# Mutating a minibinder against an ATPase domain

This site poses a mixed chemical problem: greasy helical surfaces lie beside charged side chains and a loop, so a binder has to cover hydrophobic groups without stranding polar ones. The target is a histidine kinase/HSP90-like ATPase domain-containing protein from a Latescibacteria bacterium. All structures and binding effects here were computed, not measured.

Target sequence: MEKNFKREISALDEIFSFVDDFVTESRIDDAVAFSIRLAVEELFTNFVRHNTGGLDHIAISLKRDSNQLLIQLKDFQVEPFDMTKVKSVDVDLPLEKRKAGELGIHLVKSIVDKLSYEYSKRTLCVTAIKNLEEQDV

Starting 90-residue minibinder: MTKEERMKKKLDIAKLFFFYLKARLREMKKAGKDDKELEKRILRHAGKAFKKILKELMKDPEAKDAAIELLKDALSSPDGEFFTDIFFNQ

Folding the sequences together gives this model.
Amino acid sequence: MEKNFKREISALDEIFSFVDDFVTESRIDDAVAFSIRLAVEELFTNFVRHNTGGLDHIAISLKRDSNQLLIQLKDFQVEPFDMTKVKSVDVDLPLEKRKAGELGIHLVKSIVDKLSYEYSKRTLCVTAIKNLEEQDV
Amino acid sequence: MTKEERMKKKLDIAKLFFFYLKARLREMKKAGKDDKELEKRILRHAGKAFKKILKELMKDPEAKDAAIELLKDALSSPDGEFFTDIFFNQ
Repeated sequence: MEKNFKREISALDEIFSFVDDFVTESRIDDAVAFSIRLAVEELFTNFVRHNTGGLDHIAISLKRDSNQLLIQLKDFQVEPFDMTKVKSVDVDLPLEKRKAGELGIHLVKSIVDKLSYEYSKRTLCVTAIKNLEEQDV
Repeated sequence: MTKEERMKKKLDIAKLFFFYLKARLREMKKAGKDDKELEKRILRHAGKAFKKILKELMKDPEAKDAAIELLKDALSSPDGEFFTDIFFNQ
């Protein structure tokens, strides 16, 4: 499933409906559905807040291929910005002072199996991959 | 992955959720009225995930003390009402 959404935080209502439709159609359980919702919400919010201009819409693609979920967001006609680069949390860093967007990316990285960034032809593409096992979270 | 490594990873995720929720709550206090209902829904979903992970950690004798301490930190924080609502009213 693929759909374009307006570059606004208020588009999250439509985005959550789109995720819920995908979850129902793909028969995804509630724990995995939460992971999809969090990933999409955080990645979309980071695109909206990163103001380099660009088109007025963001593309979101959700696919299930066997045991693998593919979550992909694209931002068009923009400058490169790797939102997947965040400071390490391996040490006793002052997490209390970090912004929600940075911590959200850390959460996405923790709940998906792969998070990758690509930039080509003025298009940012962020891809999250989650391998489905018989057990949810 | 060993059982110990899995428990440590879950504890790290719980800490990330805790600070993520605090950061979102701080940003919601700065947001205008128009975004607050949507932000509350996002916070509730993340709060439920935090609760679920802490409950799982509390079942493990080796992780229980760390999970209880994190829960105490959440309930005693300036945002304690939010965490109380998530843990006891949901």

Mutations are always in the binder, and target residues are labelled as such. Each design was built on, and compared with, the running best.

## Y20->M

Y20, on binder helix 1, hydrogen-bonded to target E42 and lay against target L103, G104 and L107. Predicted binding was weaker with methionine. M20 touched only target A100 and L103, suggesting that the ring, the hydrogen bond or both mattered.

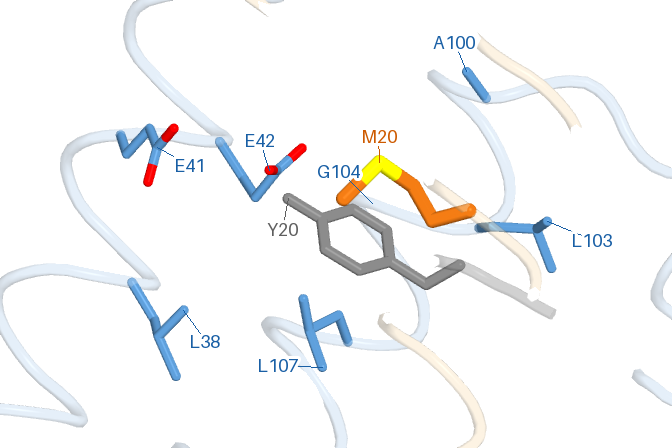
Y20->M near target E42, L103 and L107, with the old side chain gray, the new one orange and target residues blue. Dashes in these pictures mark polar contacts in a single prediction; a bond that most other predictions lack is treated as absent in the text.

## Y20->F

This mutation removed only the hydroxyl that bonded to target E42. The design scored below the running best. F20 still touched target E42, G104 and L107, so the missing hydrogen bond was a likely cause, though polar contacts from binder K22, R26 and E27 also disappeared.

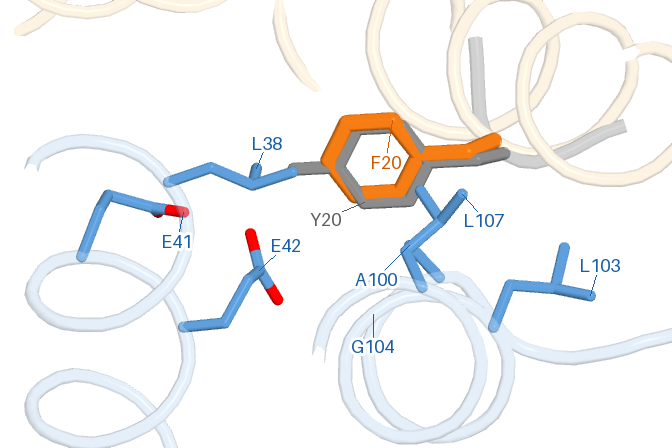
Y20->F beside target E42, G104 and L107.

## F17->W and A46->G

F17 rested on target L38 and L107, while A46, on helix 2, had no lasting contact. Predicted affinity was essentially unchanged, and the pair was not kept. W17 additionally reached target F34 and G46 stayed out of contact, so a larger ring apparently fitted without clear benefit.

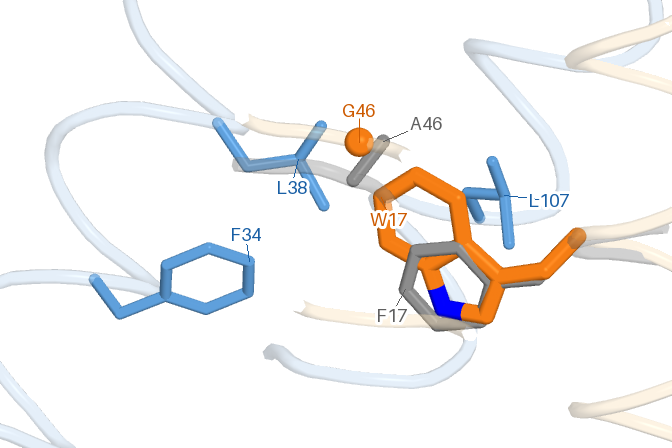
F17->W and A46->G, with target F34, L38 and L107.

## K9->E, R24->Q and I42->V

K9 grazed target S110, R24 formed salt bridges with target E41 and E42, and I42 touched target E41. The calculation strongly disfavored this design and gave no reliable complex. Losing the positive charge facing those glutamates was a plausible cause, but was not isolated.

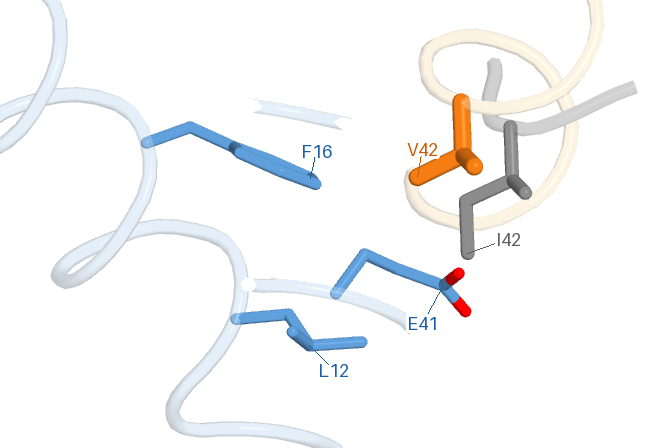
I42->V near target L12, F16 and E41.

## K22->N

K22 formed a salt bridge with target E96. By the model, the asparagine design was less likely to bind. N22 touched target L95 instead, and the shorter, neutral side chain probably could not replace the ion pair.

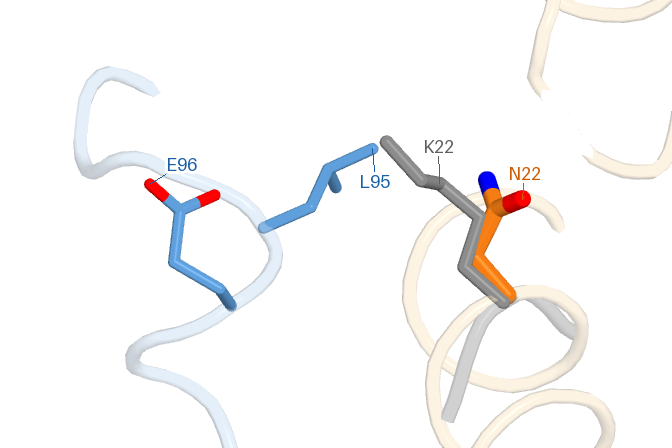
K22->N beside target L95 and E96.

## K9->R, F17->Y and R24->G

K9 brushed target S110, F17 covered target L38 and L107, and R24 paired with target E41 and E42. Predicted binding was far weaker. With no dependable pose to inspect, the suspects included a hydroxyl on a greasy patch and a glycine that removed charge and could loosen the helix.

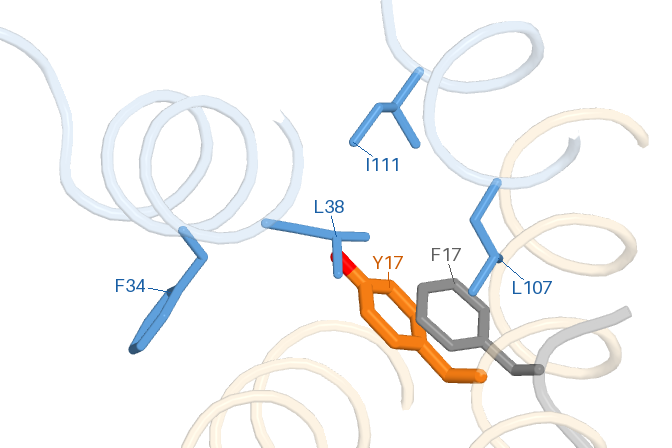
F17->Y among target F34, L38, L107 and I111.

## L16->Q and R41->H

L16 nestled against target V89, H106 and L107, and R41 formed a salt bridge with target D13. The design scored below the running best. Q16 hydrogen-bonded to target H106 and S110, and H41 touched target F16. These contacts apparently did not repay the lost packing and ion pair.

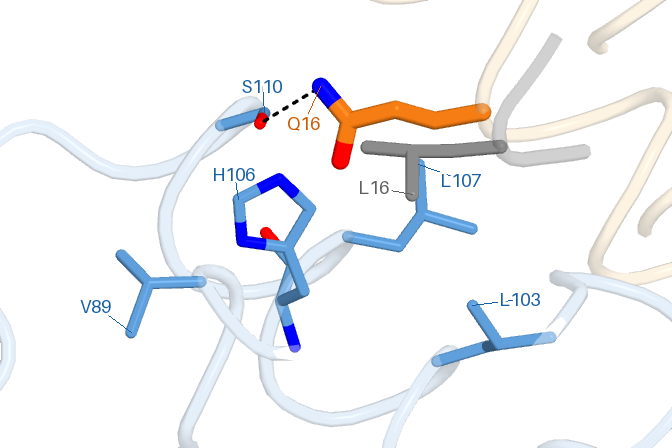
L16->Q near target H106, L107 and S110.

## K9->P, F19->H and Y20->H

K9 skimmed target S110, F19 lay on target L95 and E96, and Y20 bonded to target E42. Predicted affinity was much lower, and the model could not place the binder with confidence. Proline may have disrupted helix 1, but the three effects could not be separated.

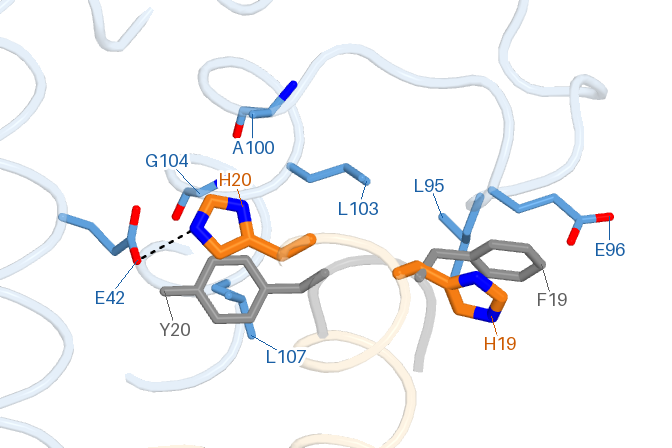
Y20->H and F19->H, with target E42, L95, E96 and L103.

## K52->L and I53->Y

On helix 2, K52 only grazed target A31, and I53 had no persistent contact. The calculation favored this pair, which became the running best. L52 settled against target A31 and F34, while Y53 brushed target I111. Extra coverage of this hydrophobic patch may have helped.

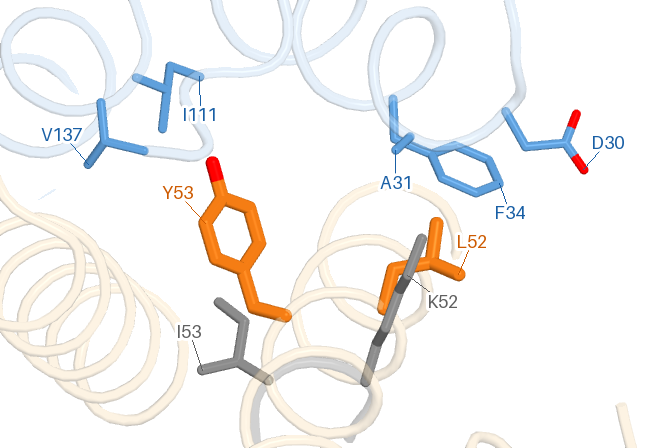
K52->L and I53->Y near target A31, F34 and I111.

## Y20->H, L38->E and L52->E

Y20 bonded to target E42, binder L38 touched target I9 and L12, and L52 covered target A31 and F34. Predicted binding was stronger, and all three mutations were carried forward.

The pose shifted, bringing binder K15 into a salt bridge with target D92. H20 kept the hydrogen bond and touched target A100, L103 and L107, while E38 retained target I9 and E52 retained target F34. No single mutation could be credited, but histidine, like tyrosine, offered a ring with a hydrogen-bond donor.

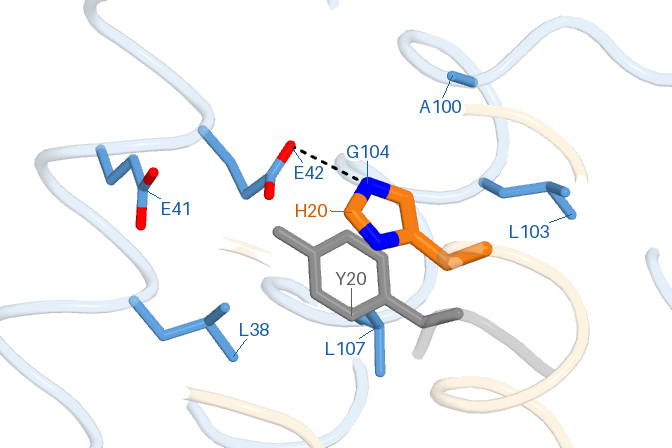
Y20->H beside target E42, A100, L103 and L107.

## D12->R, I13->F and R24->K

D12 touched target V91, I13 touched target S110, and R24 paired with target E42. This design had lower predicted affinity. F13 reached target F34, L38, L107 and I111, and K24 kept the salt bridge. However, R12 lost contact and binder K15 and L16 left target V91, which perhaps outweighed the added packing.

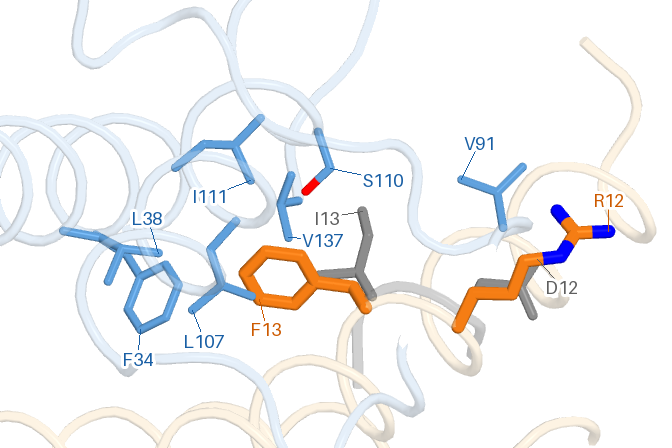
I13->F and D12->R, with target F34, V91, L107 and I111.

## L16->F

L16 now sat against target V91, H106 and L107. Phenylalanine scored far below it. The ring touched target V89, L103, H106 and L107, but binder K15 lost target V91 and D92, and H20 lost target A100. The extra bulk may have displaced neighboring contacts.

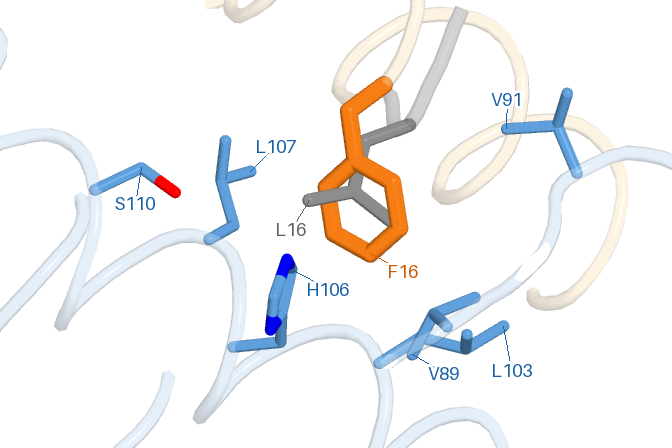
L16->F among target V89, L103, H106 and L107.

## I42->L

I42 now leaned on target I9 and T45. By the model, leucine made the design more likely to bind, and it joined the running best. L42 had the same partners, while binder H45 gained a hydrogen bond to target E41. Leucine's different branching may have seated helix 2 better, though the contacts did not establish this.

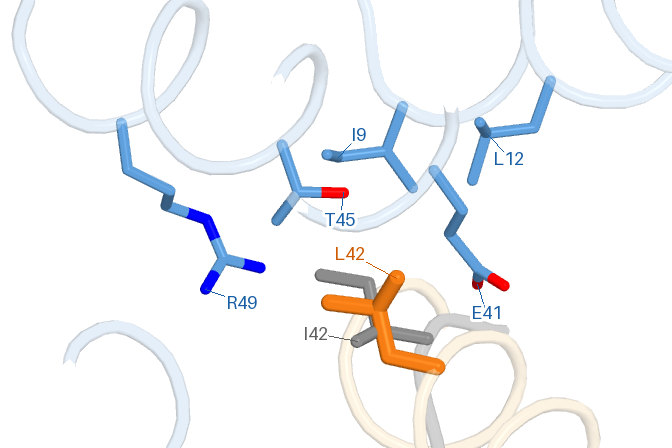
I42->L near target I9, E41 and T45.

## L16->S and R41->A

L16 touched target H106 and L107, and R41 paired with target D13. The pair was heavily disfavored by the calculation, which found no trustworthy binding arrangement. Stripping away both a hydrophobic contact and a salt bridge was the likely cause.

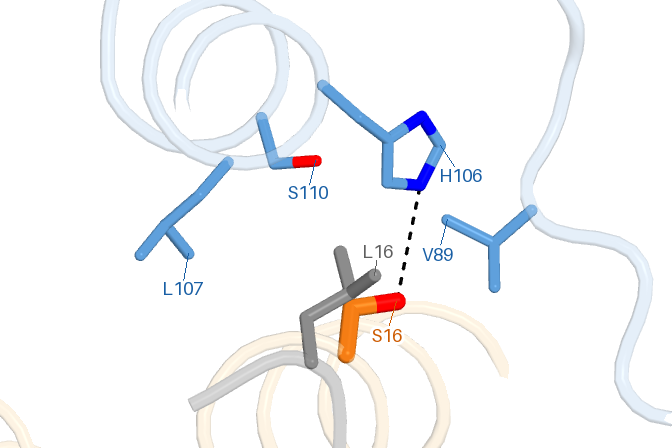
L16->S beside target H106 and L107.

## F17->Y and E39->W

F17 covered target F34, L38 and L107, and E39 formed a salt bridge with target R49. Predicted binding became much weaker. Y17 lost target L107, W39 merely lay against the arginine, and the salt bridges from binder E38 and R41 vanished too. Either the added hydroxyl or the removed charge could have been responsible.

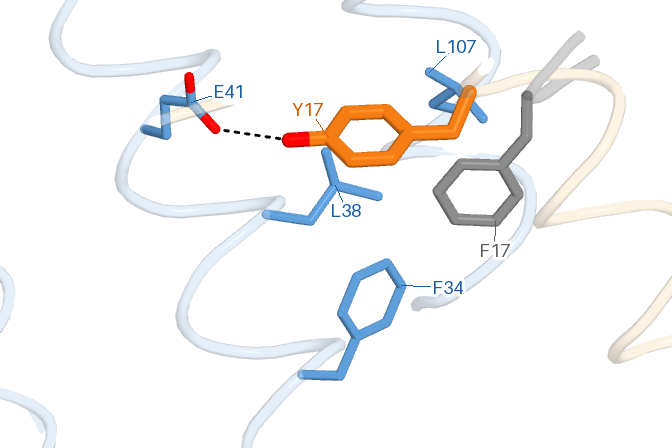
F17->Y near target F34, L38 and L107.

## H45->R, A49->L and E56->L

H45 touched target F16 and hydrogen-bonded to target E41, A49 touched target F34, and E56 had no regular partner. The design scored far below the running best. R45 paired with target D13, L49 met target R37 and L38, and L56 met target D30. Binder R24 and E38 lost their salt bridges, so the larger side chains may have disturbed the fit.

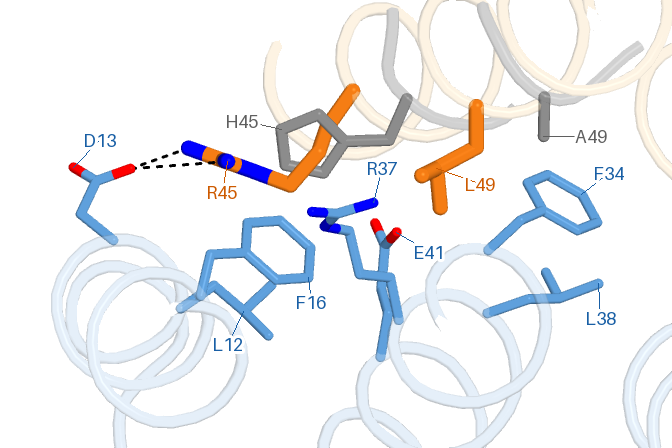
H45->R and A49->L, with target D13, F34, R37 and E41.

## F19->I and H45->R

F19 rested on target V91 and L95, and H45 bonded to target E41. Predicted affinity was lower. I19 traded target L95 for target R98 and L103. R45 lacked the hydrogen bond and sat near the like charge of target R37, either of which may have contributed.

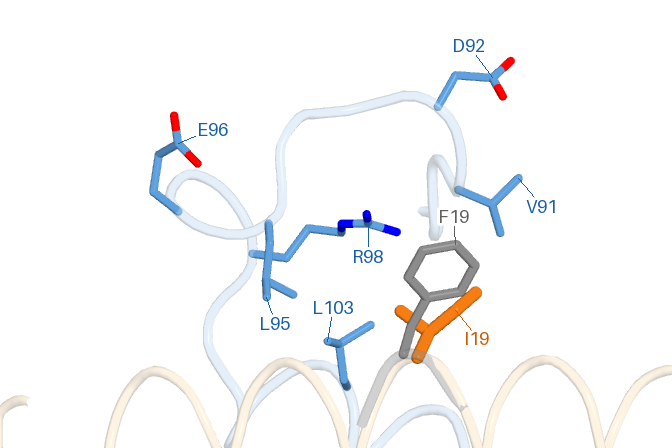
F19->I near target V91, L95, R98 and L103.

## What the predictions favor

The overall best design came from the I42->L step and scored far above the start, with a confidently modelled interface. It carried Y20->H, L38->E, I42->L, K52->E and I53->Y.

Final sequence: MTKEERMKKKLDIAKLFFFHLKARLREMKKAGKDDKEEEKRLLRHAGKAFKEYLKELMKDPEAKDAAIELLKDALSSPDGEFFTDIFFNQ

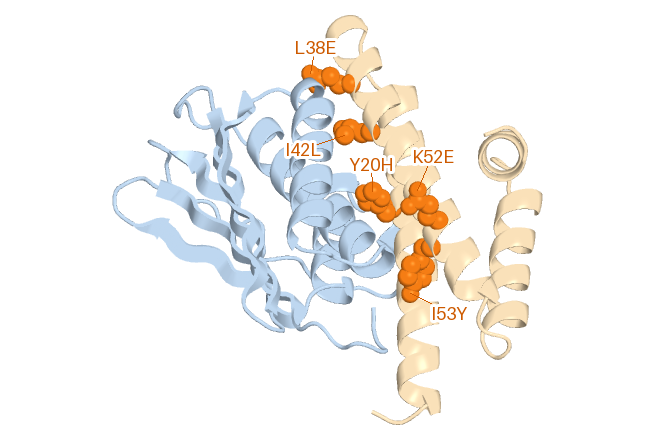
The final complex, with the target pale blue, the binder pale orange and side chains that differ from the start as orange spheres.

On binder helix 1, the predictions favor leucine at 16 and a nonpolar aromatic at 17, covering target L107 and its surroundings, with F19 on target V91 and L95. Position 20 appears to need a ring that can hydrogen-bond to target E42, backed by a positive charge at 24. Binder R26 and E27 add hydrogen bonds to the target backbone.

On helix 2, the favored design pairs E38 and E39 with target R49, R41 with target D13, and H45 with target E41. Leucine suits position 42, and binder A49, E52 and Y53 cover target F34.

The clearest things to avoid are phenylalanine at 16, methionine or phenylalanine at 20, and asparagine at 22. Polar residues at 16, tyrosine at 17, neutral residues at 24 and arginine at 45 were also disfavored, though only in combination with other mutations. Added contacts often came with weaker predicted binding when existing ones were displaced.